Side-chain substitutions in a minibinder against an MmcQ/YjbR family protein

The surface covered by the binder is formed largely by loops, with adjoining strands and a short stretch of helix. It presents two tryptophans, several prolines and a number of basic side chains, and it belongs to an MmcQ/YjbR family DNA-binding protein from Hyphomicrobiales. All structures and binding outcomes described here are computational predictions, not measurements.

The target sequence is: MMKSRRRPEVPKTVLARLRKACLALPETREEQAWTGTRWRIRKETFAHVLMIADGWPPAYARVAGTDGPACVLTFQSLGPRVDPETFSRAPYFRPLWRPDIVGRILDSDVDCADIAKLLTASYCLLAPKKLVEAVRAGQAADHKTRSQRKKRQ

The starting design, a minibinder of 70 residues, is: QVRLTAEEARLLRDVLKTGEAGPLARLDPASKERVRRAFIQVVRRAIRKGKMDSRLDDLAIQVMNALAEQ

Co-folded model of the target and the binder:
Amino acid sequence: MMKSRRRPEVPKTVLARLRKACLALPETREEQAWTGTRWRIRKETFAHVLMIADGWPPAYARVAGTDGPACVLTFQSLGPRVDPETFSRAPYFRPLWRPDIVGRILDSDVDCADIAKLLTASYCLLAPKKLVEAVRAGQAADHKTRSQRKKRQ
Amino acid sequence: QVRLTAEEARLLRDVLKTGEAGPLARLDPASKERVRRAFIQVVRRAIRKGKMDSRLDDLAIQVMNALAEQ
């Protein structure tokens, strides 16, 4: 009898939505992190999704306040400085070893547009200025048509 | 500010060099707390110097998990 299961994976629909949002940003690379999936620009991680299950990973379980199962997303944010009330409360948490990142517990009701805004903001905190400029120019153009967007140099 | 024993400092240096956090799990609770504080300063310095990267991100997760085991 299988007494324990392998750790649950990030739900496929959640991963697909995060992948779409992250890979829309220029020069983004997706890779497997020590646990979960990360997206990076140059050498820096701007998004990382992982599962907490049965209290593992314990550092995340502690700061997120749950033994899981929970899907969590971490990203760069100025939110804790600008709005500490919001970013110290559910669904947000703070991985205390990194003052520059925020965690968010994702549930079935998560707004994909809201998440995409958070991930784009995270990317723009880390990316070279020319890429940030291209992202912002693409956002203005996307209000007209999404099928016409293409990367800019 | 954070004072490590010679052995704690050696272990932390070895972890930073090798990426192997496992030995930290065997430290006693007081040593774990001192090493945790010292490691957080390493991360903060890397952020200030613009030297944070995905390898240090993975190492940080592994270090914090090893120090949280009890």

The binder meets the target through its third and fourth helices and the loop between them. Each step modifies the best design so far, called the reference, and is judged against it.

The first step is Val43Gln, in the third helix, where valine rests against target Arg98. The substitution is expected to reduce affinity sharply. Glutamine forms a hydrogen bond to the backbone of target Trp97, but binder Asp57 and Asp58 lose hydrogen bonds, and Asp57 comes near the like charge of target Glu44. The new bond seems to come at the expense of the fourth helix's fit.

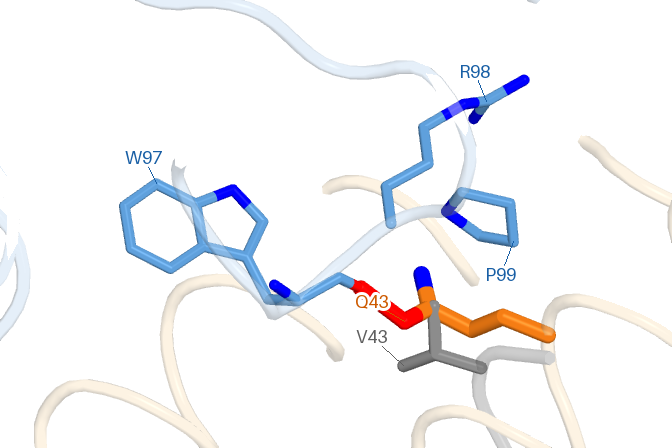
Val43Gln, with the old side chain in gray, the new one in orange, and target Trp97, Arg98 and Pro99 in blue. The close-ups each come from a single predicted structure, whose polar contacts are dashed; some don't hold up in repeat predictions, and the text doesn't count them.

Asp57Arg replaces a fourth-helix aspartate that hydrogen-bonds to target Thr45 and forms a salt bridge with target Arg98. Predicted affinity falls steeply, and the variant cannot be placed reliably on the target. A long, positive side chain would probably repel the arginine that aspartate attracts.

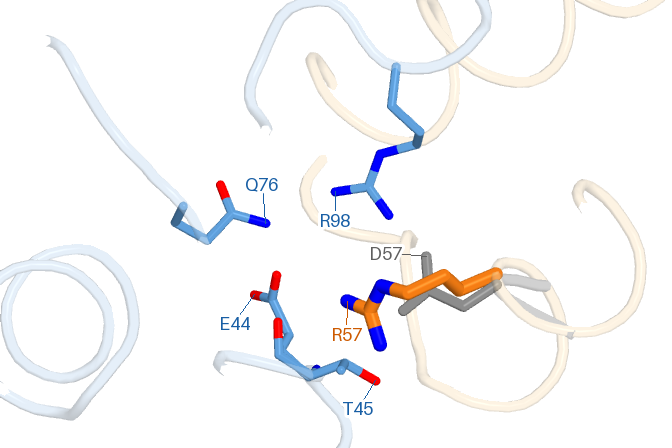
Asp57Arg superimposed on the earlier design's pose, with target Glu44, Thr45, Gln76 and Arg98.

The neighboring aspartate, changed in Asp58Ser, lies against target Trp34, bonds to its backbone and pairs with target Arg38. A large loss of affinity is expected. No dependable binding arrangement emerges, plausibly because serine has neither the charge nor the reach to maintain these interactions.

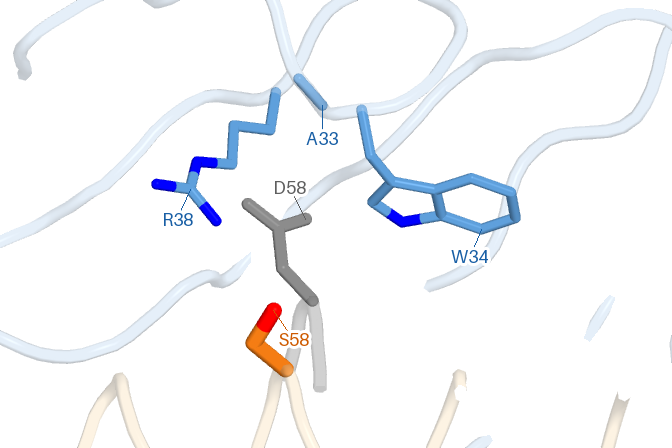
Asp58Ser with target Ala33, Trp34 and Arg38.

Further along the helix, Asn65Phe alters a residue that touches target Trp34, Pro57 and Pro58 and hydrogen-bonds to the backbone of target Ala59. It is expected to reduce affinity greatly, and the binder's placement becomes uncertain. The phenyl ring cannot supply the hydrogen bond and may be too large for the site.

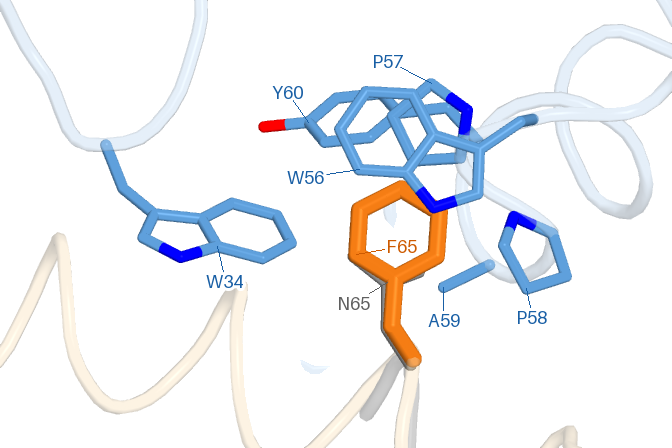
Asn65Phe overlaid on the earlier design's pose, with target Trp34 and Trp56 through Tyr60.

Glu33Asp + Arg44His changes two positions in the third helix: Glu33 has no persistent target contact, while Arg44 leans on target Pro99. Together they are expected to enhance affinity, and the variant becomes the reference. Asp33 also lacks a steady partner, and His44 keeps the proline contact. The contacts do not explain the gain, and neither substitution can be credited alone.

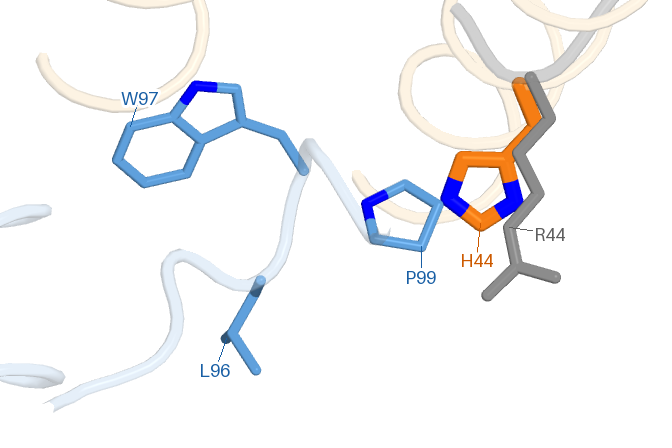
Arg44His with target Leu96, Trp97 and Pro99.

In this reference, binder Gln62 in the fourth helix both touches and hydrogen-bonds to target Trp34. With Gln62Phe, much weaker binding is predicted. Phenylalanine still meets the tryptophan but loses the bond, and binder Ile40, Asp53 and Ser54 lose packing elsewhere. Aromatic contact alone appears a poor replacement for a polar interaction that may help orient the helix.

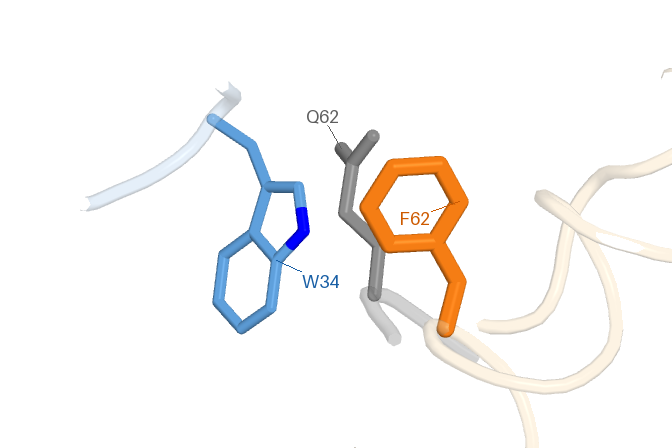
Gln62Phe with target Trp34.

Ala60Ser concerns a fourth-helix alanine that only grazes target Trp97. Affinity is expected to rise, and the substitution is carried forward. Serine hydrogen-bonds to that tryptophan, and binder Ser54 gains bonds to target Thr45 and the backbone of target Lys43, although binder Ile47 leaves target Arg98 and binder Asp57 loses its bond to Thr45. The hydroxyl probably helps by adding a polar partner with little extra bulk.

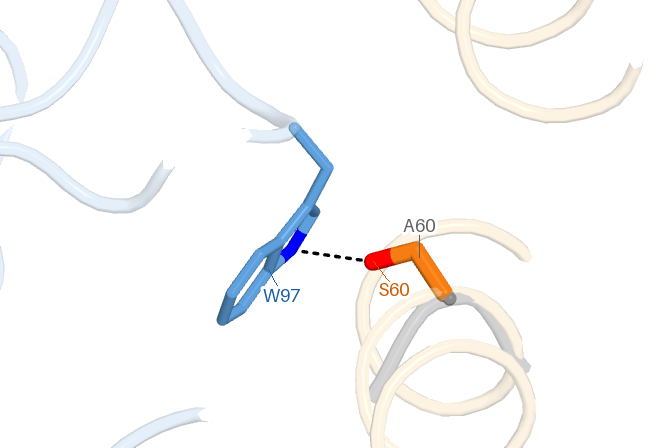
Ala60Ser with target Trp97.

Asn65Ile returns to the asparagine that sits by the target prolines and bonds to the backbone of target Ala59. The expected result is a severe drop in affinity, with no well-defined complex. A branched hydrocarbon would likely crowd this backbone while leaving its polar group unpaired.

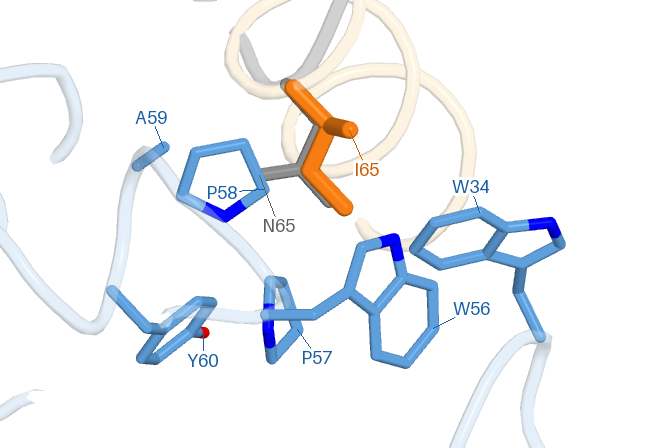
Asn65Ile superimposed on the earlier design's pose, with target Trp34 and Trp56 through Tyr60.

In the third helix, Ile40Trp enlarges a side chain that rests on target Trp97. This step is expected to reduce affinity substantially. The indole spans target Trp97, Arg98 and Pro99, and some contacts appear elsewhere, but binder His44, Ile47 and Met52 lose their respective contacts with target Pro99, Asp100 and Arg98. The large ring may displace its neighbors from the target loop.

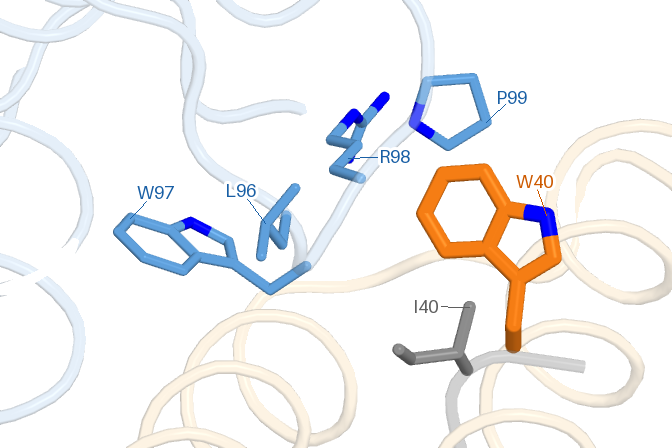
Ile40Trp with target Leu96, Trp97, Arg98 and Pro99.

Asp58Thr replaces the aspartate that now touches target Ala33 as well as engaging target Trp34 and Arg38. Modelled affinity is far below that of the reference. Threonine makes no lasting target contact. Taken with the serine result, this suggests that a hydroxyl cannot stand in for the carboxylate here.

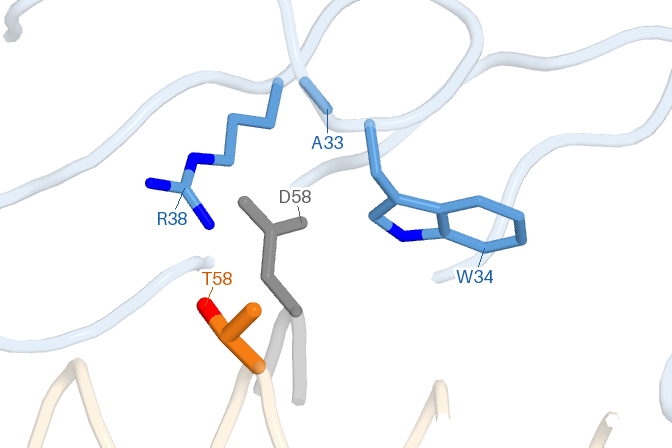
Asp58Thr with target Ala33, Trp34 and Arg38.

Ile61Tyr changes a fourth-helix residue seated against target Trp34 and Tyr60. It is expected to weaken binding considerably. Tyrosine keeps both partners and also reaches target Thr35, His48 and Leu50, while binder Ile47, Asp53 and Ser54 lose packing. Accommodating the ring may shift the binder enough to outweigh the wider local contact.

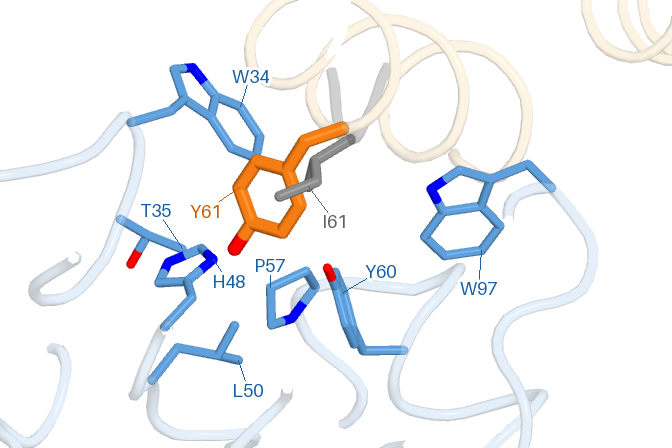
Ile61Tyr with target residues including Trp34, Thr35, His48, Leu50 and Tyr60.

In the binder's connecting loop, Asp53Gln neutralizes a residue lying against target Lys43. A reduction in affinity is predicted. Glutamine finds no stable partner, and other contacts rearrange, with gains for binder Arg36 and His44 and losses for binder Ile40, Ile47 and Met52. A negative charge near the lysine may help position the loop, even without a salt bridge.

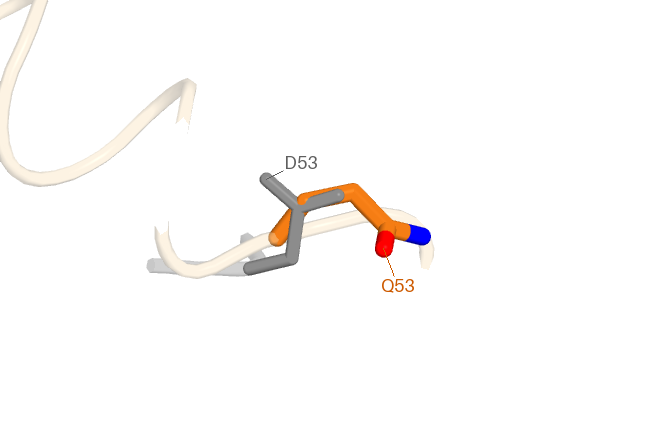
Asp53Gln, with the old binder overlaid on the new pose and no target residue near enough to draw.

Arg36Ser shortens a third-helix residue that has no consistent contact with the target. It is expected to reduce affinity. Serine likewise has no steady partner; binder Ala68 gains contact with target Ala59, while binder Ile47, Asp53 and Ser54 lose packing. Nothing at the substituted position itself accounts for the result.

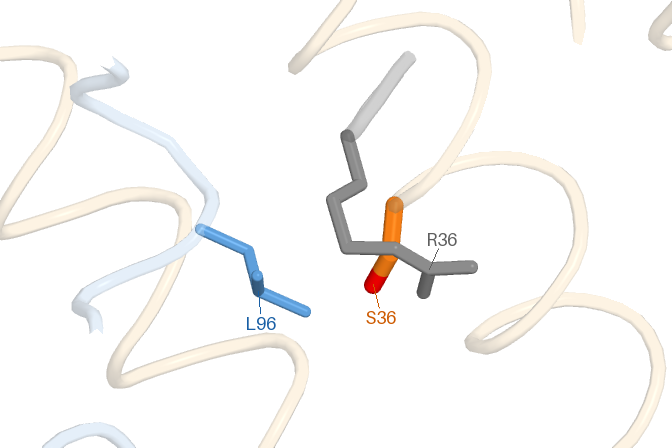
Arg36Ser with target Leu96.

Asn65Leu exchanges the amide bonded to the backbone of target Ala59 for a hydrocarbon of similar shape. Predicted binding is far weaker, and no reliable pose is found. Because leucine is only modestly larger than asparagine, lost polarity seems an important part of the explanation.

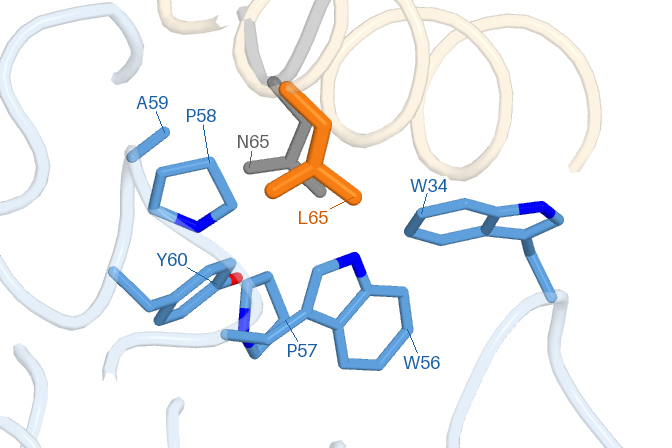
Asn65Leu overlaid on the earlier design's pose, with target Trp34 and Trp56 through Tyr60.

Asn65Ser shortens the same residue, which contacts target Trp34, Pro57, Pro58 and Ala59. This substitution is expected to enhance affinity and enters the reference. Serine keeps the Ala59 backbone bond and the Pro58 contact while giving up the others. Binder Ile40 now reaches target Leu96, and binder Asp57 recovers its bond to target Thr45. Set beside the three nonpolar replacements, serine suggests that the hydrogen bond is what matters, and that a smaller donor lets the helix settle better.

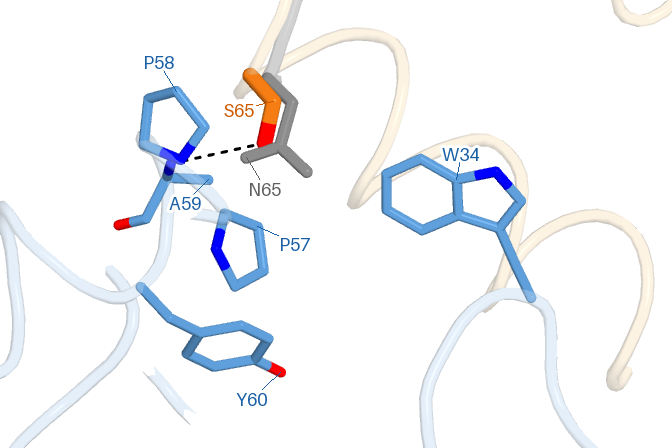
Asn65Ser with target Trp34, Pro57, Pro58, Ala59 and Tyr60.

Ser54Lys lies at the start of the fourth helix, where serine touches target Arg38 and hydrogen-bonds to target Thr45 and the backbone of target Lys43. Affinity is expected to fall markedly, and the binding geometry is left unresolved. Lysine probably cannot reproduce these short-range bonds, and it brings positive charge to an already basic patch.

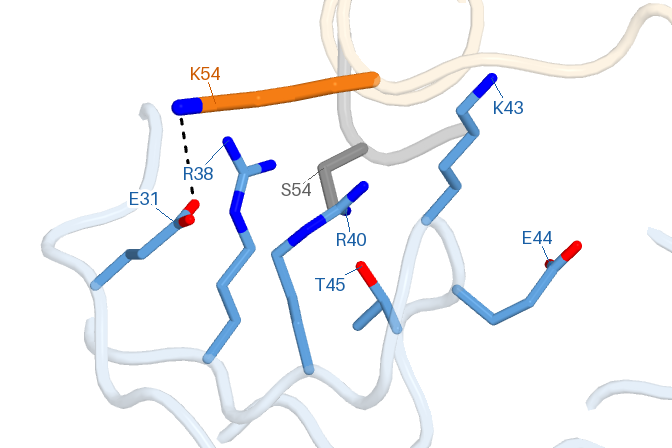
Ser54Lys superimposed on the earlier design's pose, with target Glu31, Arg38, Arg40, Lys43, Glu44 and Thr45.

The best design overall carries Glu33Asp + Arg44His + Ala60Ser + Asn65Ser. Its interface is predicted with confidence, and it is expected to bind much more strongly than the starting design.

Its sequence is: QVRLTAEEARLLRDVLKTGEAGPLARLDPASKDRVRRAFIQVVHRAIRKGKMDSRLDDLSIQVMSALAEQ

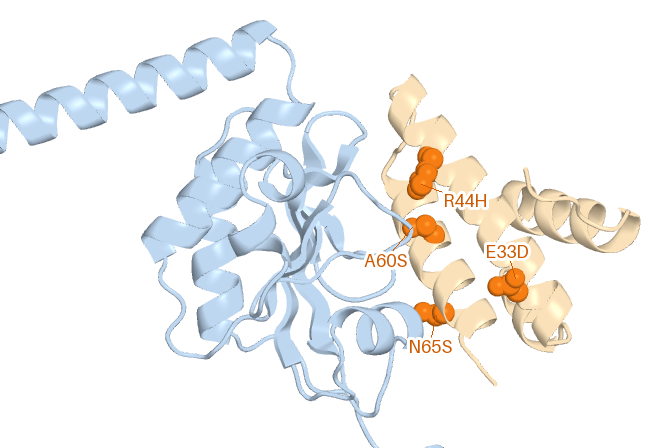
The whole final complex, with the target in pale blue, the binder in pale orange and the side chains that differ from the start as orange spheres.

Against this target, the predictions favor a binder whose fourth helix carries most of the interface. Binder Asp57 and Asp58 supply negative charges for target Arg98 and Arg38, respectively. Small hydrogen-bonding side chains suit binder positions 54, 60 and 65, which face target Lys43 and Thr45, Trp97, and Ala59 in turn, while binder Gln62 offers a polar partner to target Trp34. Medium-sized nonpolar residues, binder Ile40, Ile61 and the untested Met64, cover the tryptophans, and binder Val43, Asp53 and Arg36 are each preferred to the one alternative tried. The predictions disfavor removing the acidic anchors, adding positive charge at binder positions 54 or 57, placing bulky nonpolar side chains at 65, and introducing aromatic rings at 40, 61 or 62, even where a ring touches more of the target.